Biochemist: The target is a bacterial L-2-amino-thiazoline-4-carboxylic acid hydrolase, possibly just one domain.

Target: MSEQGEKVKLRYCESGPLHLDFHRTTNGTIAYIREKYGVEFLREIIRRTAHDVYRAIHEDLKRGDPEHLVAHWQHFMEREEADFTISRDGEEITMVVRRCPAYAWVLKRGIVPDEAFCEQTIALNNAFAEGTPFEITTKVTGEGMCVQTIRRRRDDTK

Starting binder, 65 residues: MSDESDDDFLEQVKKIKKTSDSPEEFDKKFMKLLKKAAKKSPSEDKKEKLKKKLQSAFKVFAFPF

This is the structural model for those sequences.
Amino acid sequence: MSEQGEKVKLRYCESGPLHLDFHRTTNGTIAYIREKYGVEFLREIIRRTAHDVYRAIHEDLKRGDPEHLVAHWQHFMEREEADFTISRDGEEITMVVRRCPAYAWVLKRGIVPDEAFCEQTIALNNAFAEGTPFEITTKVTGEGMCVQTIRRRRDDTK
Amino acid sequence: MSDESDDDFLEQVKKIKKTSDSPEEFDKKFMKLLKKAAKKSPSEDKKEKLKKKLQSAFKVFAFPF
């Protein structure tokens, strides 16, 4: 399976630590939308991003296959030089993010992360789970730290 | 020619991405584009179009974990 088809090649994204340069605009966009239209408007945009922009990942999840999402997590965290670990315990997949590169970047620049900054992850993972056999959750554990979990919903029947 | 199609907005975001030499330049140009699009979206129908434009733009510059 080719990974190249999932990624639009963009000049700016490929010129340095990936996505670090755009985190200012991501934070500013989140803040603007939340302030002008409210957080539910922001969540709807993120939900559509999950279902449309990342349709290939969402379709795999609907088929019960989480590996495309896990590969996506590994790829972006590696590109962004995050401090993270992905581990598996049975069917449960957990990503511990000890230093989110987006959050760290905005803090380093003296930018105050918007109160909804982490919605880009929380709402995205919630939306990925919609219509699938998975629960995909995000627990913010500190500034720039979170735990994201993919867990198959319990089916106690045979 | 559509002046406000989702494809037209996305192409503008891609161009800003390709031609900006710094995150500050991108921020200024994109936020100007976003605010312009938001001013043209006073109705619920136009708010719906803004949501579609922004979901597409996030693919170009903002999809962190």

What is the site like?

Structural biologist: It is mostly helical, with a largely uncharged stretch from the target's Phe22 to Ile45 and charged residues including Arg24, Arg48, Asp52 and Arg109. All structures and binding effects here come from computation, not measurement.

Biochemist: How would F26M+K35P+Q55P+F61M change engagement with the target?

Structural biologist: Predicted engagement weakens sharply, leaving no reliable pose. Originally, binder Phe26 and Phe61 rest on target Thr25, Lys35 lies against target Tyr32, and Gln55 hydrogen-bonds to target Asp52. The prolines probably disrupt the binder's second and third helices.

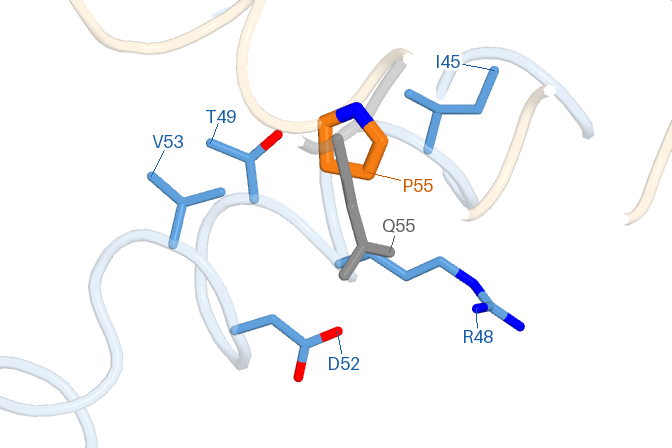
Q55P near target Arg48 and Asp52, with the old side chain gray, the new orange and target residues blue. Dashes in these pictures mark polar contacts in a single prediction; only those that persist from model to model count as bonds in the text.

Biochemist: Does K35M+K51Y make it stick better?

Structural biologist: No, predicted binding is far worse, with no dependable placement. Binder Lys51 lies across target Phe41 and Ile45 while pairing with Glu44. Tyrosine cannot form that salt bridge, though the swap facing target Tyr32 may also matter.

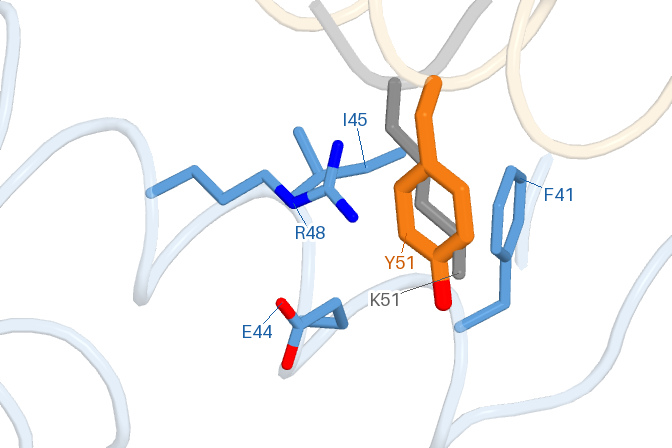
K51Y with target Phe41, Glu44, Ile45 and Arg48.

Biochemist: Does A38Y hurt binding?

Structural biologist: Yes, predicted binding suffers badly, and no convincing complex forms. Binder Ala38, on the second helix, nestles against target Tyr32, Lys36 and Tyr37, probably leaving no room for a ring.

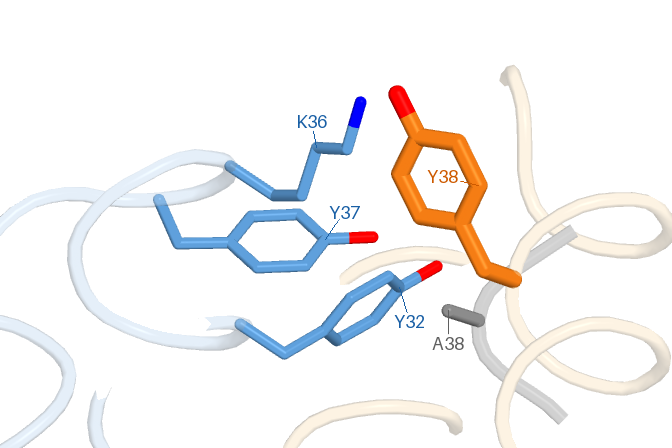
A38Y with target Tyr32, Lys36 and Tyr37.

Biochemist: Is F61R+F65D an upgrade or a downgrade?

Structural biologist: A large predicted downgrade, without a trustworthy pose. Binder Phe61 contacts target Thr25, and terminal Phe65 contacts target His72, Phe76 and Met77. Charges probably suit these packing roles poorly.

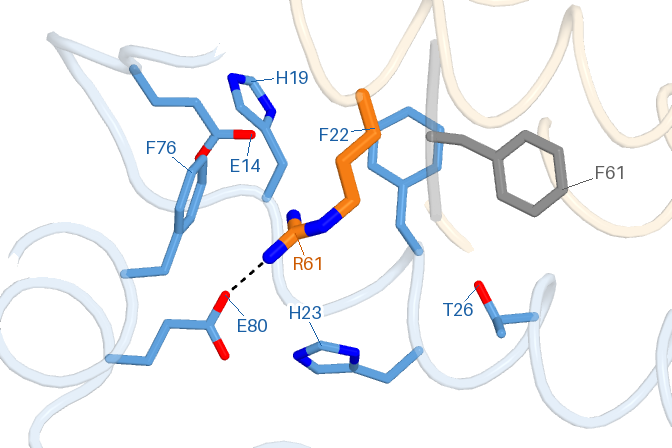
F61R near target Phe22, His23 and Thr26.

Biochemist: Can I order E48D without worrying about losing binding?

Structural biologist: Yes, predicted binding improves, making this candidate the running best. On the binder's third helix, Asp48 keeps glutamate's salt bridge to target Arg48. The shorter side chain may hold it more firmly, but the contacts give no clear explanation.

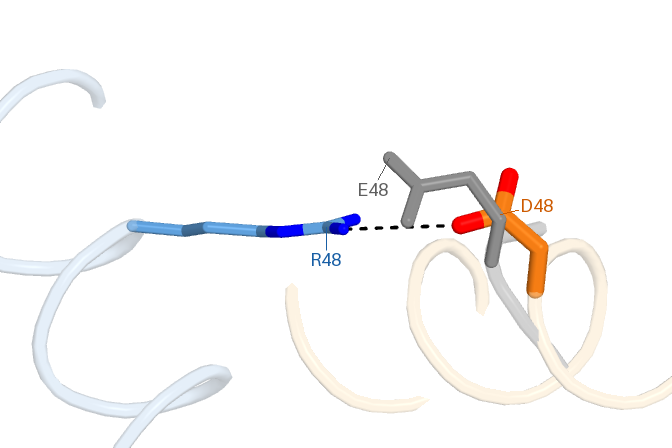
E48D with target Arg48.

Biochemist: True or false: F61L+F63L binds about as well as the running best?

Structural biologist: False; it is predicted to bind worse. Binder Leu61 still touches target Phe22, Thr25 and Thr26, but in the tail, Leu63 loses phenylalanine's packing against target Tyr54, Gln120 and Leu124. Leucine may fill too little space.

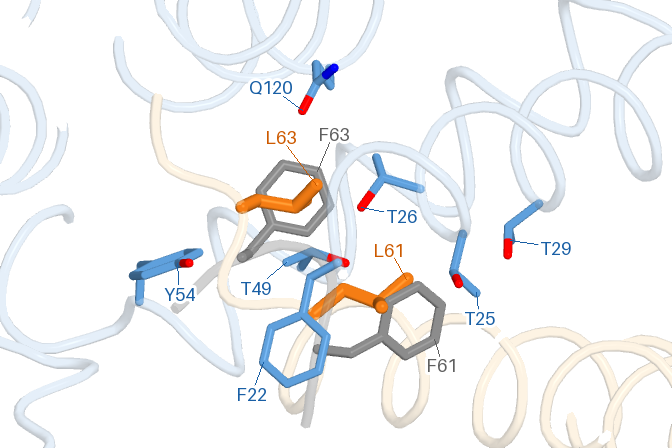
F61L+F63L with target Phe22, Thr25, Thr26, Thr49 and Tyr54.

Biochemist: What does Q55R+F65M do to engagement?

Structural biologist: It weakens it greatly in the prediction, which finds no credible pose. The swaps disturb binder Gln55's hydrogen bond to target Asp52 and Phe65's contact with target Phe76. Either could be responsible.

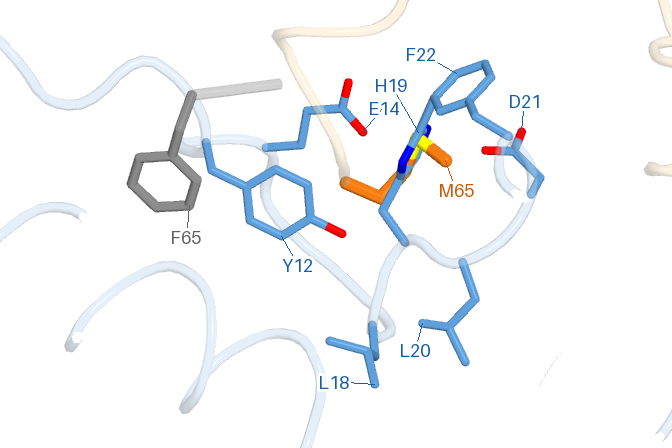
F65M laid onto the earlier design's pose, near target Tyr12, Leu20 and Phe22.

Biochemist: Does P23E+L54V improve binding?

Structural biologist: Yes, predicted binding improves, and both swaps carry forward. Early in the binder's second helix, Pro23 only rests against target Asp21 and Trp105; glutamate adds a hydrogen bond to Trp105 and a salt bridge to Arg109. Binder Val54 keeps target Ile45 but loses Ile33. The polar contacts plausibly help, though neither swap is isolated.

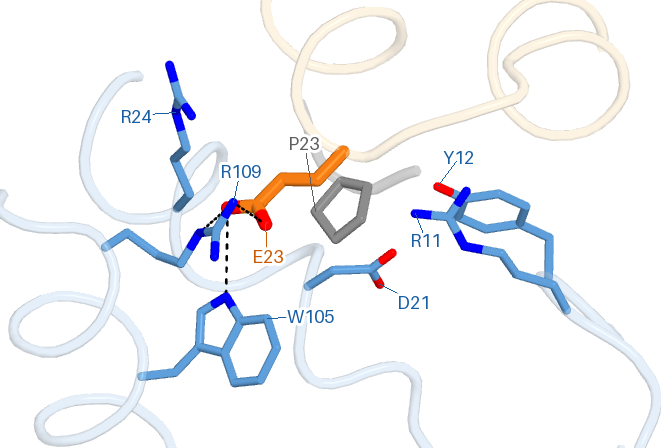
P23E with target Asp21, Arg24, Trp105 and Arg109.

Biochemist: Would K59Y+A62P cost any binding?

Structural biologist: No, it is predicted to be essentially neutral, so the running best stays. Binder Tyr59 keeps target Val53 and adds hydrogen bonds to Arg11 and Asp52. However, binder Pro62 leaves target Thr26, and Phe58 leaves target Thr29 and Ile45. Gains and losses may cancel.

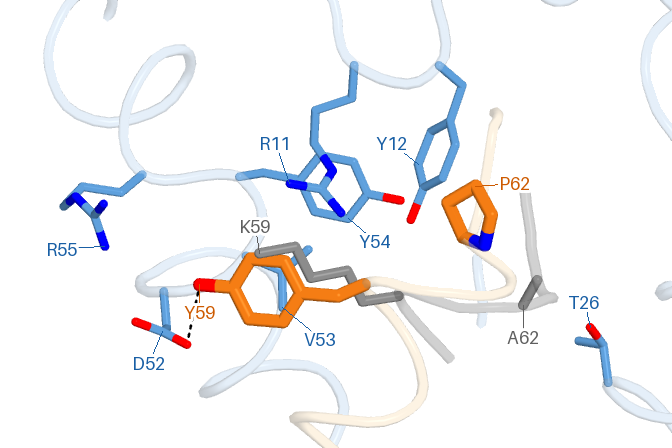
K59Y+A62P with target Arg11, Thr26, Asp52 and Val53.

Biochemist: E23I+F63M: upgrade or downgrade?

Structural biologist: A steep predicted downgrade. Binder Ile23 retains only target Asp21, giving up the bonds to Trp105 and Arg109, which suggests that a hydrocarbon suits this polar corner poorly. Binder position 63 goes from marginal contact to nothing steady.

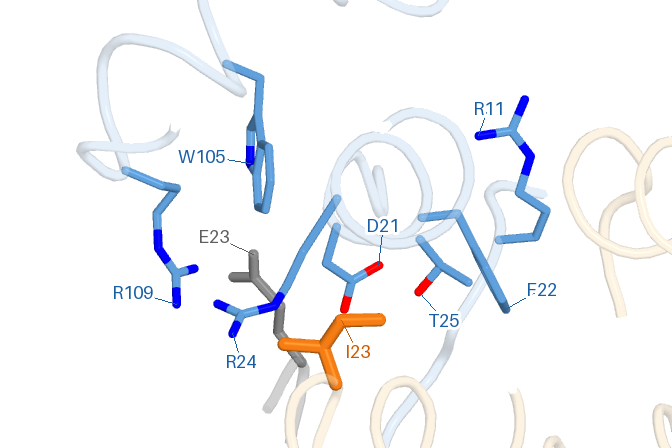
E23I with target Asp21, Arg24, Trp105 and Arg109.

Biochemist: Is F61W+F63W safe to order?

Structural biologist: No, predicted binding drops heavily. Binder Trp61 keeps target Phe22 and Thr25 and hydrogen-bonds to Thr26, while Trp63, like its predecessor, only grazes the target. The contacts hardly explain so large a loss.

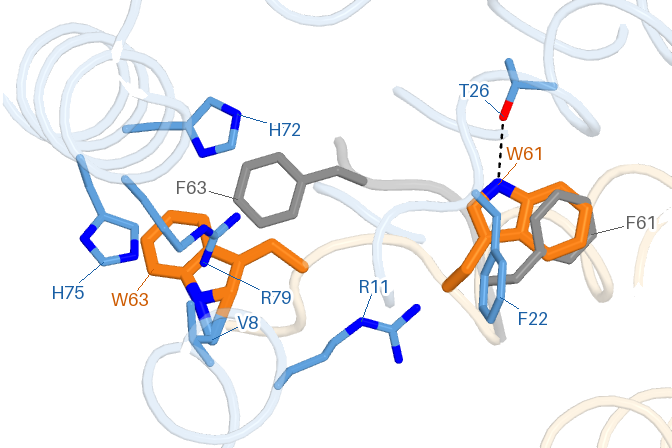
F61W+F63W near target Phe22, Thr26 and His72, with the old binder laid onto the new pose.

Biochemist: K47M+F61Y and the running best bind about equally. True or false?

Structural biologist: False; predicted binding is far worse, with no secure placement. Binder Lys47 lies against target Tyr37 and Phe41, and Phe61 against target Phe22, Thr25 and Thr26. Losing the charge or accommodating the hydroxyl could be costly.

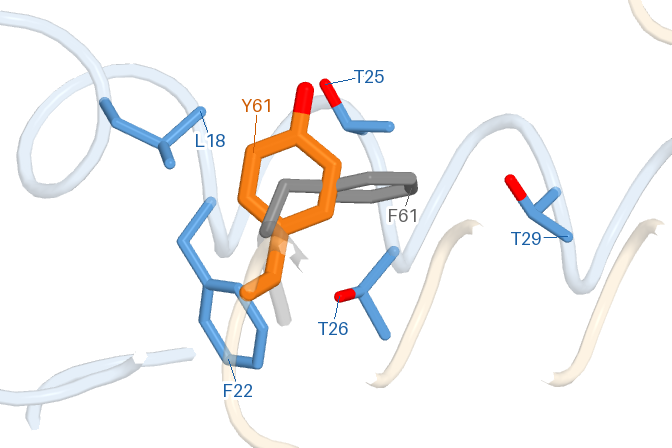
F61Y with target Phe22, Thr25 and Thr26.

Biochemist: How does F30Y+K52D+P64G affect engagement?

Structural biologist: It strengthens predicted engagement and becomes the running best. Binder Asp52 forms a salt bridge with target Arg48, replacing a like-charged lysine that only brushed it. Binder Tyr30 stays on target Thr25, and Gly64 trades proline's packing for a backbone hydrogen bond to target His72. The charge reversal is a plausible contributor, but the pose also shifts.

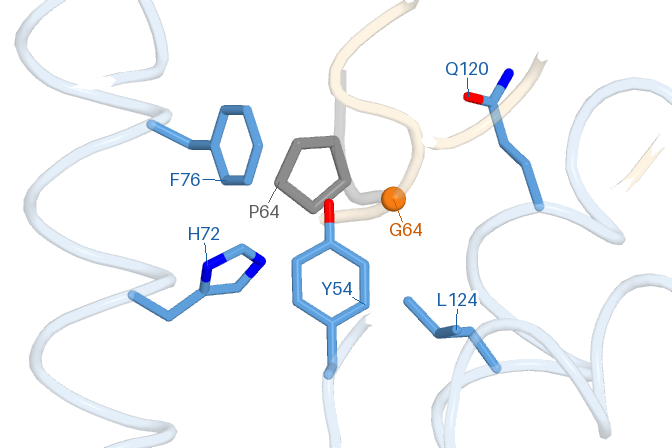
P64G with target His72 and Phe76.

Biochemist: Does S56E help it stick?

Structural biologist: No, predicted binding stays roughly level, and the swap is left behind. Binder Ser56 makes no lasting contact; glutamate approaches the like-charged target Asp52, apparently at little cost.

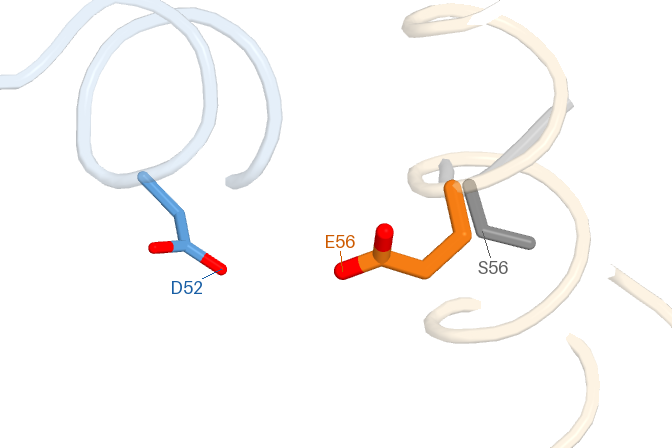
S56E with target Asp52.

Biochemist: Does E23A+L34P+F63N hurt?

Structural biologist: Yes, severely, by prediction; no reliable pose remains. Binder Ala23 cannot keep glutamate's bonds to target Trp105 and Arg109, and Asn63 removes a ring from target Thr26 and Ile46. Binder Pro34 probably distorts the helix where leucine meets target Thr29 and Tyr32.

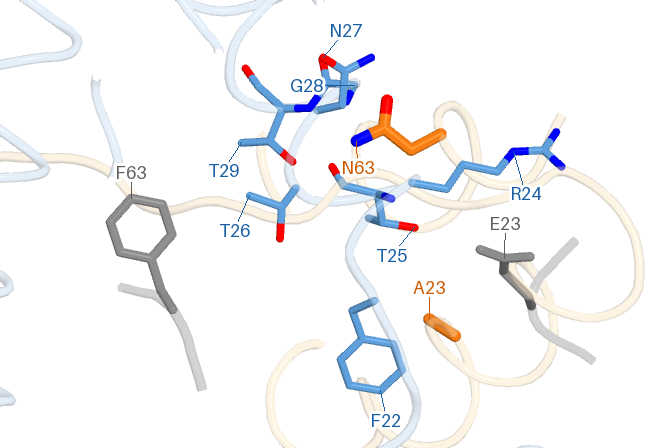
E23A and F63N laid onto the earlier design's pose, near target Phe22, Arg24 and Thr25.

Biochemist: Is E23D+F26Y+K59Q+F65I a step up or down?

Structural biologist: A predicted step down. Binder Asp23 pairs with target Arg24 and Arg109 but loses Trp105, while Ile65 loses target Met77 and Cys100. Binder Tyr26 and Gln59 keep their partners, so the shorter reach at 23 or 65 may be responsible.

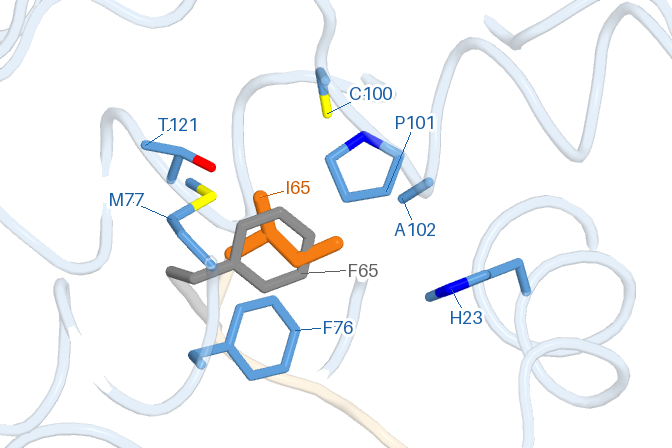
F65I with target Phe76, Met77, Cys100 and Ala102.

Biochemist: Can I order D27M+F61H without risking binding?

Structural biologist: No, predicted binding falls sharply. Binder Met27 loses aspartate's salt bridge to target Arg24 and hydrogen bond to Thr25. Binder His61 leaves target Thr25 and Thr26, and the pose shifts, taking Glu23 off target Trp105. Both swaps may loosen this region.

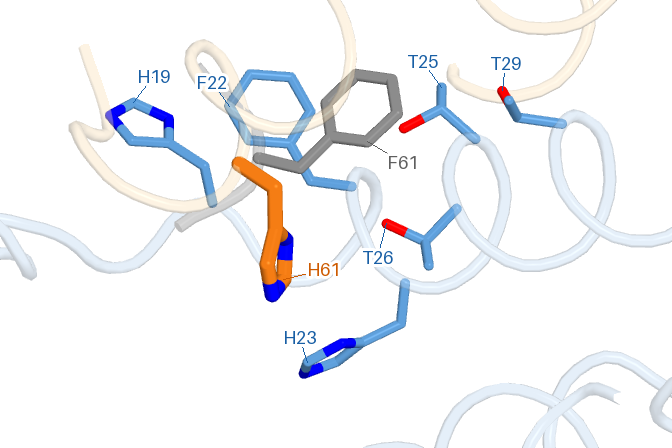
F61H with target Phe22, His23, Thr25 and Thr26.

Biochemist: True or false: Q55Y+A62W matches the running best?

Structural biologist: False; it is predicted to bind much worse. Binder Tyr55 adds target Thr49 and Asp52, and position 62 moves from target Phe76 to Thr26, Thr49 and Gln120. But the pose shifts and binder Phe63 leaves target Thr26, so the bulk may displace existing packing.

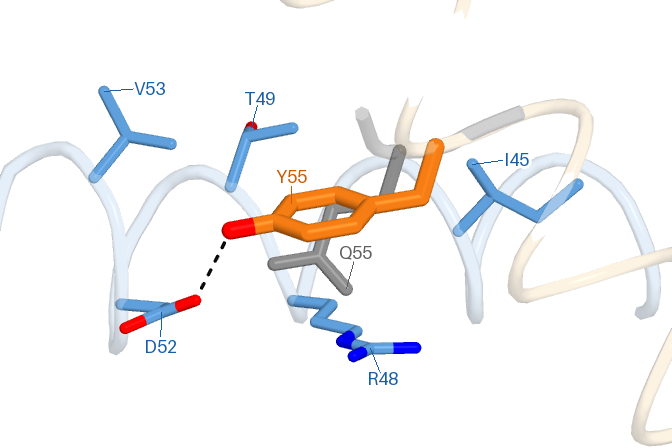
Q55Y with target Arg48, Thr49, Asp52 and Val53.

Biochemist: How would D21K+Y30F+P42G+Q55K change engagement?

Structural biologist: Predicted engagement strengthens, and these swaps are kept. Binder Lys55 retains target Arg48 and Val53, adding Thr49 and a salt bridge to Asp52. The restored Phe30 stays on target Thr25, while binder loop positions 21 and 42 still make no steady contact. The bridge may help, but it isn't isolated, and arginine at 55 fares badly alongside F65M.

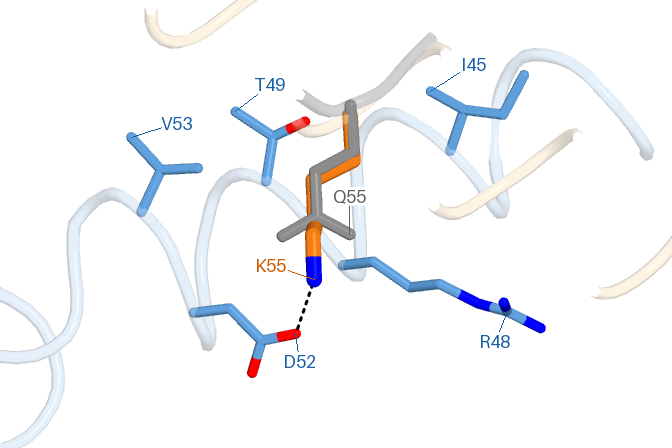
Q55K with target Arg48, Thr49, Asp52 and Val53.

Biochemist: Which design is best overall?

Structural biologist: That one, with a confidently modelled interface and far better predicted binding than the start. It carries D21K+P23E+P42G+E48D+K52D+L54V+Q55K+P64G.

Final binder: MSDESDDDFLEQVKKIKKTSKSEEEFDKKFMKLLKKAAKKSGSEDKKDKLKDKVKSAFKVFAFGF

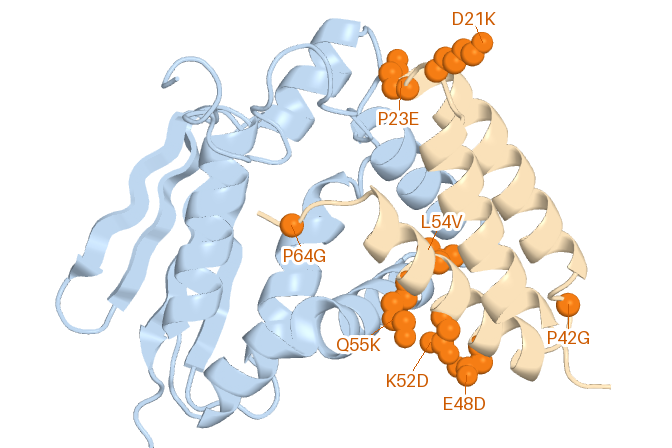
The final complex, target pale blue and binder pale orange, with side chains that differ from the start as orange spheres.

Biochemist: What does this target want from a binder?

Structural biologist: The predictions favor two intact helices with hydrophobic packing and matched charges. Binder Phe26, Phe30 and Phe61 cover target Thr25; Met31, Leu34 and a small Ala38 meet target Tyr32; and Val54 and Phe58 meet target Ile45. Binder Lys47 and Lys51 lay their long side chains against target Phe41.

For charges, they favor binder Glu23 by target Arg24, Trp105 and Arg109, and Asp27 by target Arg24 and Thr25. Binder Asp48 and Asp52 pair with target Arg48, and binder Lys55 with target Asp52.

They disfavor prolines within these helices, bulk at binder position 38, and loss of the acids at 23 and 27. Every candidate replacing binder Phe61, Phe63 or Phe65 also fares worse, although the tail's contacts vary. Most swaps come in groups, so those preferences remain inferences.